The target was a DUF7793 domain-containing protein from Arthrobacter.

Target sequence: MSDQFTAHRTDHVLYLHWARGAEITLPLAVEAARILEGLAGGEILPLIVVMGGIDGVAIRARMGMNAYRGFARVALVGDGPVDEVLAGFAHASATSTHYFTSESQALAWIRDSGDDSEESAA

Starting minibinder sequence: SEEALDEMVLRMQLSEQELVNKGKAVYRTLKAYGFSQKTIEDAVFKFLRVYLGASKKRAEKVTKEVMKEMN

Computed backbone of the complex, before any changes:
Amino acid sequence: MSDQFTAHRTDHVLYLHWARGAEITLPLAVEAARILEGLAGGEILPLIVVMGGIDGVAIRARMGMNAYRGFARVALVGDGPVDEVLAGFAHASATSTHYFTSESQALAWIRDSGDDSEESAA
Amino acid sequence: SEEALDEMVLRMQLSEQELVNKGKAVYRTLKAYGFSQKTIEDAVFKFLRVYLGASKKRAEKVTKEVMKEMN
Repeated sequence: MSDQFTAHRTDHVLYLHWARGAEITLPLAVEAARILEGLAGGEILPLIVVMGGIDGVAIRARMGMNAYRGFARVALVGDGPVDEVLAGFAHASATSTHYFTSESQALAWIRDSGDDSEESAA
Repeated sequence: SEEALDEMVLRMQLSEQELVNKGKAVYRTLKAYGFSQKTIEDAVFKFLRVYLGASKKRAEKVTKEVMKEMN
């Protein structure tokens, strides 16, 4: 039995790391969300998702993730330029979601975006 | 609810032709970047499986069609 993901919180940012080769099902996505909600402690926090090596996302999980509203922003971190192109073709989430090739770029974006929350609401 | 999610999946599921069209767009972009046919084939498959949620069988069928039509 393998762990399909790990989750943690550092400096008011949530992190979700999918295992390489993971198949993301709806029950797994719900479990991950529940754990992240516990880490958030009632706050609406940004999330970094490392997903470059996953094998697939079941359609029910994809739809559930697209509809979920529990995070302020989502940064997806993939493996490289091919994944960046693929993400560009797949605009479907209601939450502000951006794609990066490194966690450091994702974190920089999250920190920059946090300063502009008032203007985004206008 | 579980029933509302099931109805949304049925309503939002792309037709096979829509998947082929999106796969062709991915093909054209990656080809323009100079990636190999093998890399493009793997990328089209990954796109369908990961980003669009297609089943493995459906993704295999559509990827084959994209590569055949774009060769």

All structures and binding effects described here were computed, and would need confirming by experiment.

The first step assessed Thr29Leu, whose predicted binding was on par with that of the template (the best design so far, here the starting one). In the binder's second helix, threonine and leucine both rested against target Val85 and Phe89. The extra hydrocarbon found no new partner, and the edit was not kept.

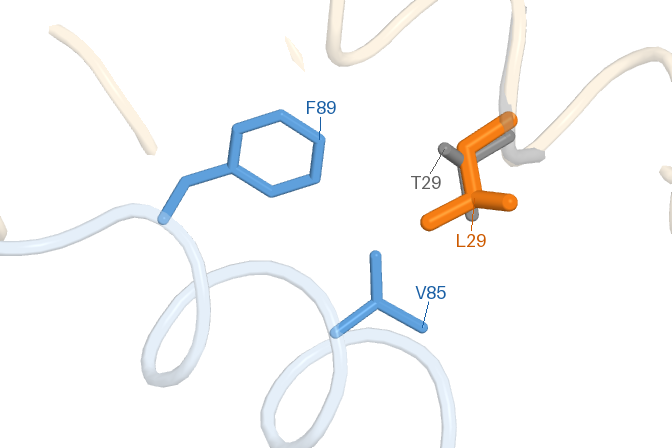
Thr29Leu beside target Val85 and Phe89, with the old side chain gray, the new one orange and target residues blue. Each close-up shows one of several predicted models, with close polar atoms joined by dashes; a bond that most other predictions lack is treated as absent in the text.

For Arg49Leu, predicted affinity was far lower than the template's. Arg49, in the binder's third helix, had formed a salt bridge with target Glu23, lain against Gly56 and shared a backbone hydrogen bond with Val57. The leucine variant could not be placed reliably on the target, suggesting that the long, positive side chain helped anchor the binder. Arginine stayed.

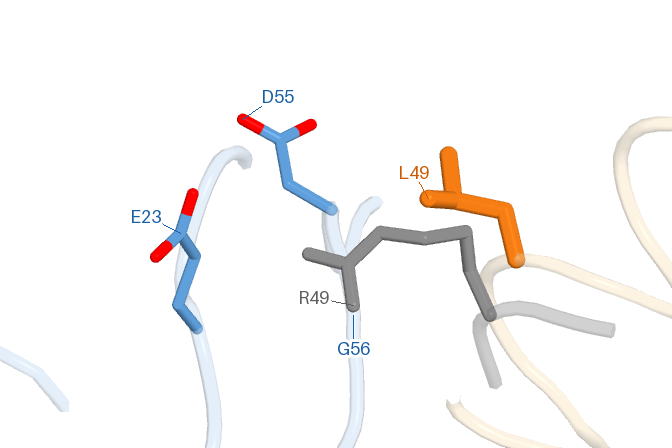
Arg49Leu with target Glu23, Asp55 and Gly56.

With Asp6Tyr, the complex was expected to form about as readily as with the template. Aspartate in the binder's first helix had paired with target Arg60, whereas tyrosine made no lasting contact. That salt bridge appeared dispensable in this setting, but with nothing gained the template stood.

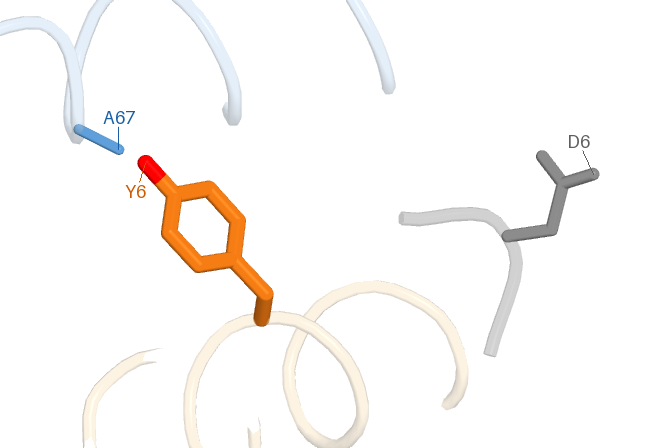
Asp6Tyr near target Ala67, with the old binder laid onto the new pose.

The Arg49Glu variant was predicted to bind far less avidly than the template. It put a negative charge where arginine had paired with the equally negative target Glu23, and no dependable binding arrangement emerged. Repulsion may have contributed, but neutral leucine had also fared badly, so losing arginine's interactions was the simpler explanation. The edit was dropped.

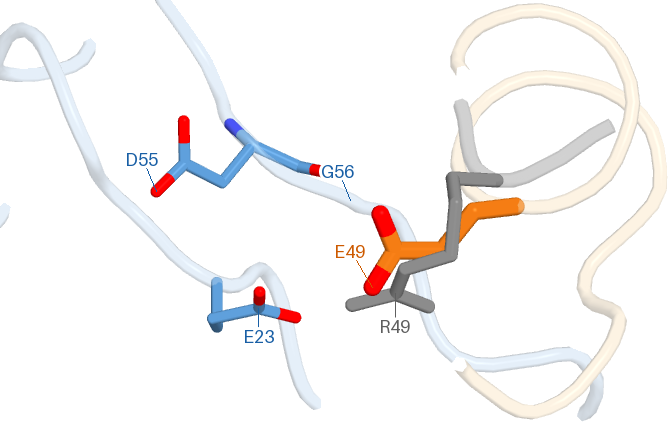
Arg49Glu laid onto the earlier design's pose, with target Glu23, Asp55 and Gly56.

Computed binding strength for Ala43Gly was higher than for the template, and this variant took its place. Both residues, in the binder's third helix, only grazed target Val82 and Leu86. Elsewhere, binder Leu5 gained contact with target Arg60, and binder Phe35 with target Pro81. Removing a methyl group may have let the helices settle differently, although the local contacts did not explain the gain.

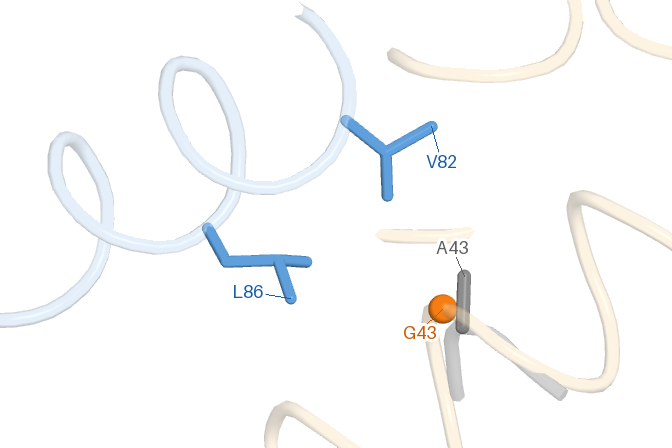
Ala43Gly beside target Val82 and Leu86.

When it came to Ala25Val, modelled binding got worse, and alanine was retained. Either residue in the binder's second helix lay against target Phe89. With valine, however, binder Thr29 lost target Val85, while binder Tyr51 lost both its contact with target Met51 and its backbone hydrogen bond to target Arg62. The bulkier, branched side chain perhaps nudged the surfaces out of register.

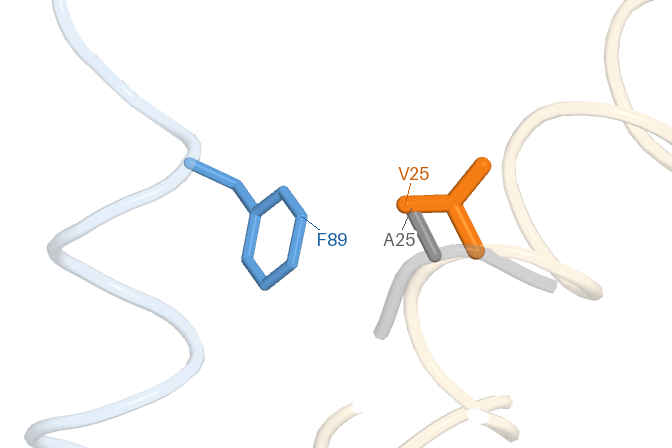
Ala25Val beside target Phe89.

The next step assessed Leu30Lys, whose predicted binding was far weaker than the template's. Leucine in the binder's second helix had nestled against target Val85, and the lysine variant yielded no trustworthy model of the complex. Burying a charge against this nonpolar surface probably cost too much in lost hydration. Leucine remained.

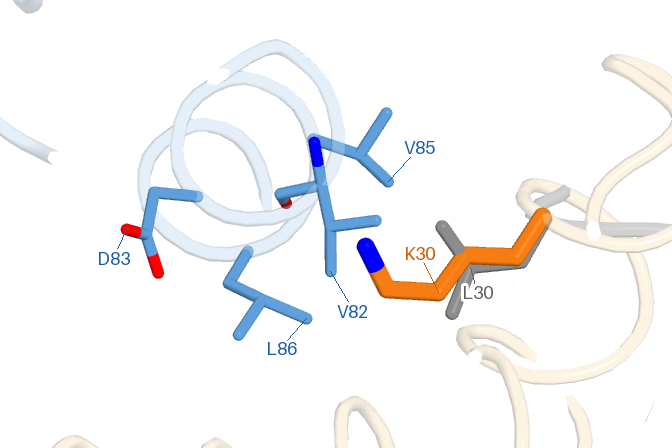
Leu30Lys laid onto the earlier design's pose, with target Val82, Asp83, Val85 and Leu86.

For Leu52Ile, computed affinity was similar to the template's. Leucine in the binder's third helix had just brushed target Ile59, and isoleucine also brushed Arg62 and His91. Binder Leu5 lost target Arg60, and hydrogen bonds from binder Lys46 and Tyr51 to target Gly52 and Arg62, respectively, disappeared. These shifts apparently had little net effect, and the edit was set aside.

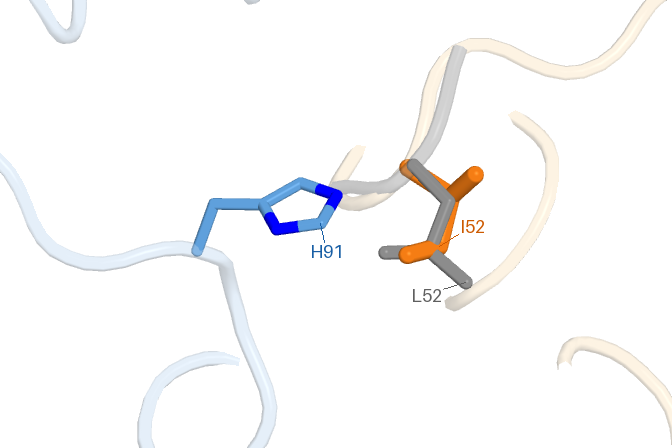
Leu52Ile near target His91.

Carrying Ala4Glu, the binder was expected to form its complex about as readily as before. Neither residue at this first-helix position held any steady contact with the target, so the added charge presumably faced water. The template was unchanged.

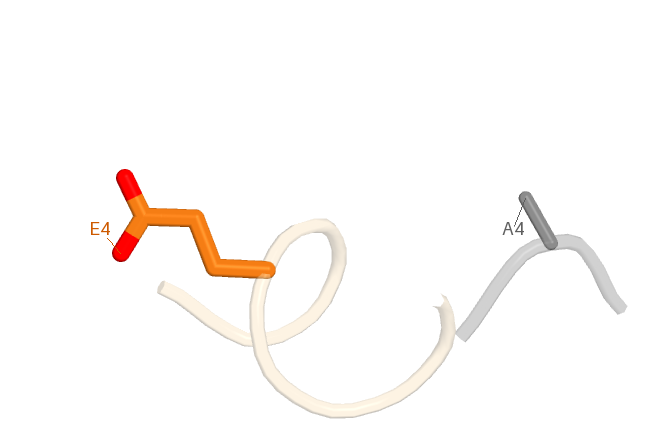
Ala4Glu with the old binder laid onto the new pose and no target residue close enough to draw.

The Glu2Tyr variant was predicted to bind about as well as the template. Near the start of the binder's first helix, a salt bridge to target Arg60 gave way to packing against target Leu26. One contact may have compensated for the other, and glutamate was kept.

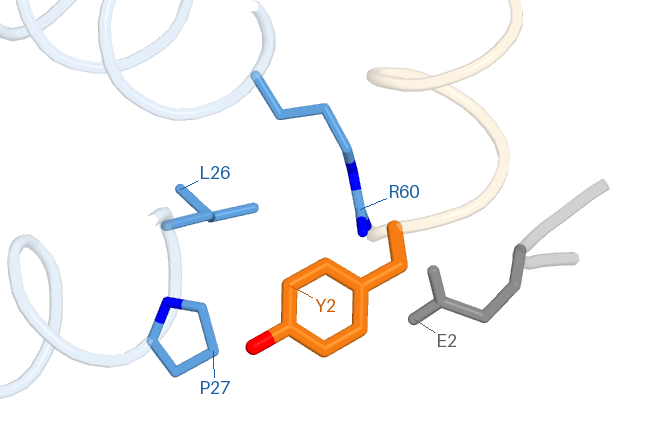
Glu2Tyr with target Leu26, Pro27 and Arg60, the old binder laid onto the new pose.

Modelled binding strength for Gln13Leu exceeded the template's, and the edit was carried forward. Glutamine in the binder's first helix had lacked a stable partner, whereas leucine fitted against target Ile59 and Met63. Covering these hydrophobic side chains was the likely benefit. Binder Glu2 also gained a backbone hydrogen bond to target Arg60, while binder Tyr51 lost its own to target Arg62.

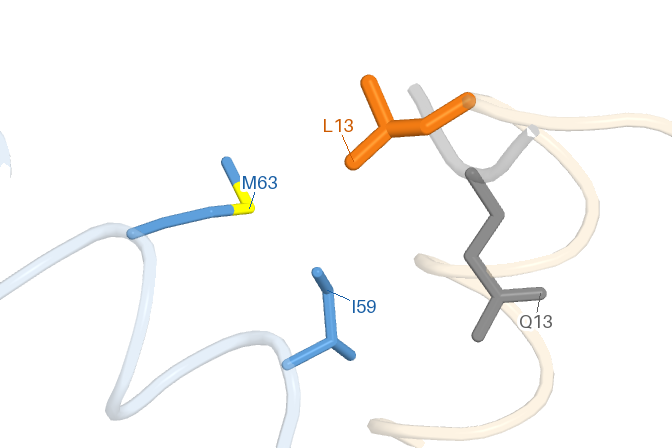
Gln13Leu beside target Ile59 and Met63.

As for Tyr33Leu, predicted binding stayed about where it was. Tyrosine in the binder's second helix had leaned on target Val85, which the shorter leucine scarcely reached. Close contact from this position seemed to matter little, and the template stood.

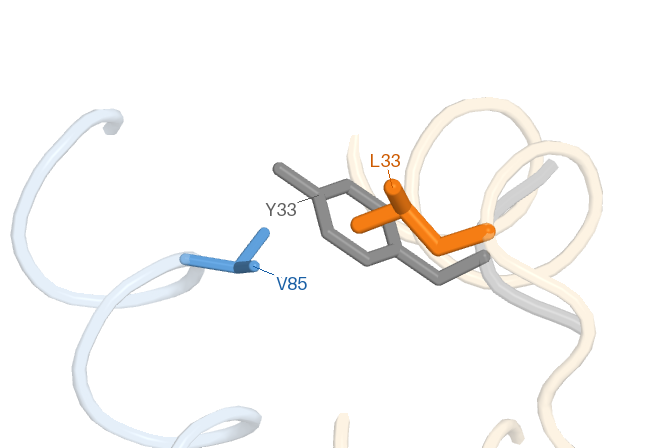
Tyr33Leu beside target Val85.

Gly53Tyr was assessed next, and its computed binding was far weaker than the template's. Glycine, in the loop after the binder's third helix, had made a backbone-to-backbone hydrogen bond with target Ile59. Tyrosine gave this up, although it pressed against target Val57, Ile59 and Arg62 and hydrogen-bonded to the last. Binder Leu10 and Tyr51 parted from target Ile59 and Ala87, respectively, and binder Val50 lost its backbone hydrogen bond to target Arg62. The ring probably prevented a close backbone approach, and glycine was retained.

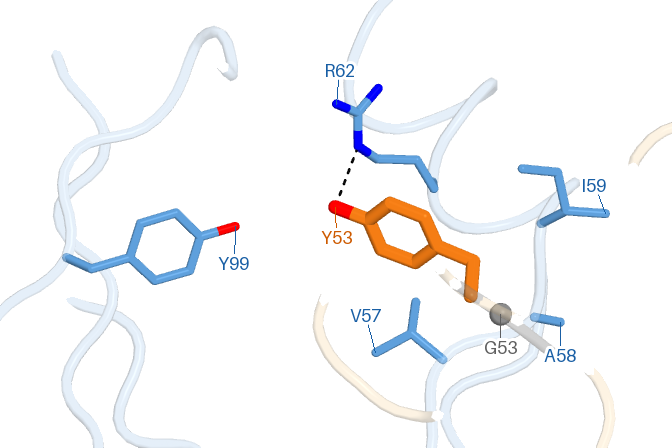
Gly53Tyr among target Val57, Ala58, Ile59, Arg62 and Tyr99.

For Glu2Arg, predicted affinity was lower than the template's. Glutamate had touched target Pro27 and held Arg60 through a salt bridge and a backbone hydrogen bond. Arginine merely skimmed both, and binder Asp6 lost its packing against target Arg60. Since neutral tyrosine had been tolerated in an earlier template, repulsion between like charges was a likelier cause than the missing bridge alone. The edit was discarded.

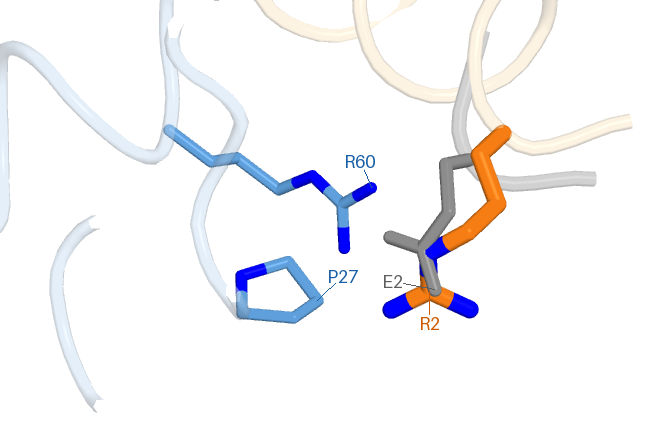
Glu2Arg near target Pro27 and Arg60.

With Leu14Tyr, the complex was expected to form more readily, and the variant became the template. Leucine, in the loop after the binder's first helix, had made no persistent contact. Tyrosine formed a hydrogen bond with target His91, and binder Lys46 gained packing against target Asp83. Tyrosine's greater reach and polar tip plausibly accounted for the improvement.

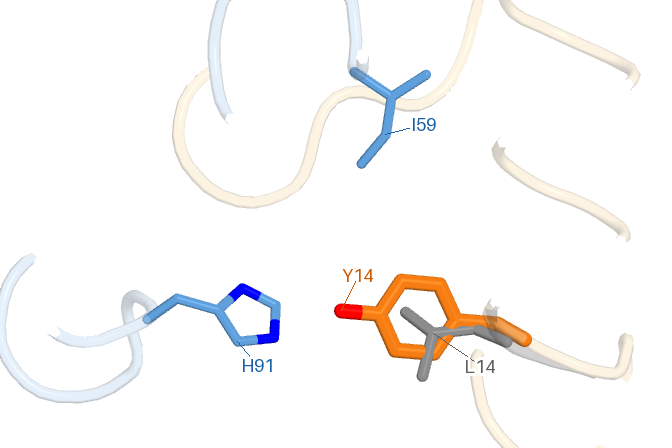
Leu14Tyr with target Ile59 and His91.

In the case of Phe35Ile, modelled binding remained about level with the template's. Phenylalanine, in the loop after the binder's second helix, had rested on target Val82, which isoleucine hardly touched. Binder Lys46 gained a salt bridge to target Asp79 and binder Tyr51 a hydrogen bond to target Asp83, while binder Phe47 lost target Leu86. Gains and losses seemed to cancel, and the edit was not adopted.

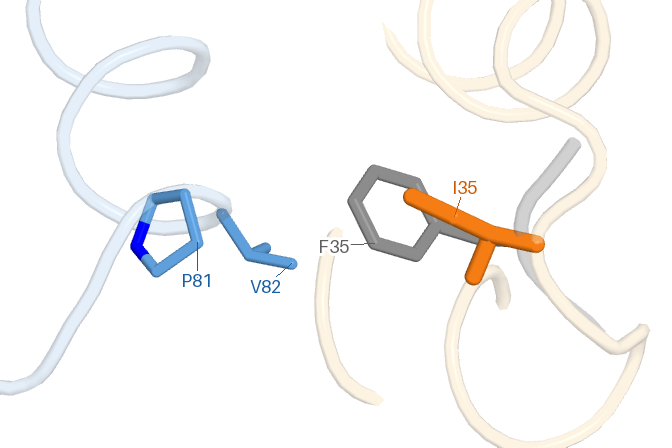
Phe35Ile beside target Pro81 and Val82.

The best design of the series combined Ala43Gly, Gln13Leu and Leu14Tyr. Its interface was modelled with confidence, and its predicted binding was far better than that of the starting design.

Final sequence: SEEALDEMVLRMLYSEQELVNKGKAVYRTLKAYGFSQKTIEDGVFKFLRVYLGASKKRAEKVTKEVMKEMN

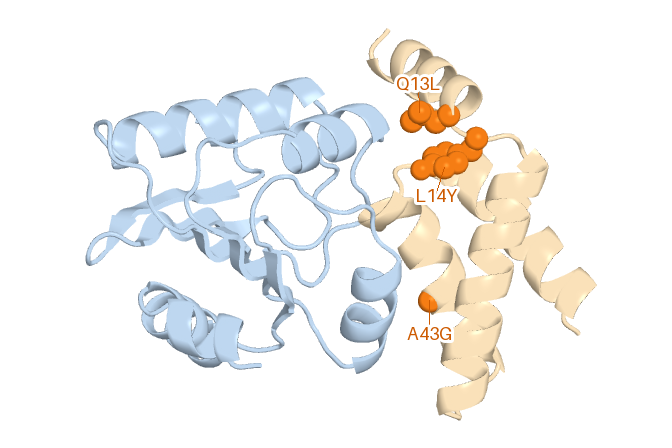
The whole final complex, with the target pale blue, the binder pale orange and the side chains that differ from the start as orange spheres.

The predictions favored a binder that covered two hydrophobic areas of the target. Binder Val9, Leu10 and Leu13 supplied aliphatic side chains to the patch formed by target Ile59 and Met63. Binder Val26, Thr29, Leu30, Phe47 and Tyr51 laid largely nonpolar surfaces along target Val85 to Ala90. Polar partners completed the fit: arginine at binder position 49 for target Glu23, lysine at 46 for target Asp83, and tyrosine at 14 for target His91. Acidic residues at binder positions 2 and 6 complemented target Arg60, though either could individually give way to tyrosine.

The predictions also favored small residues in the binder, with alanine at 25 and glycine at 43 and 53. The changes to avoid were added bulk at those sites, loss of binder Arg49, and a positive charge at binder position 30 or 2, facing target Val85 or Arg60.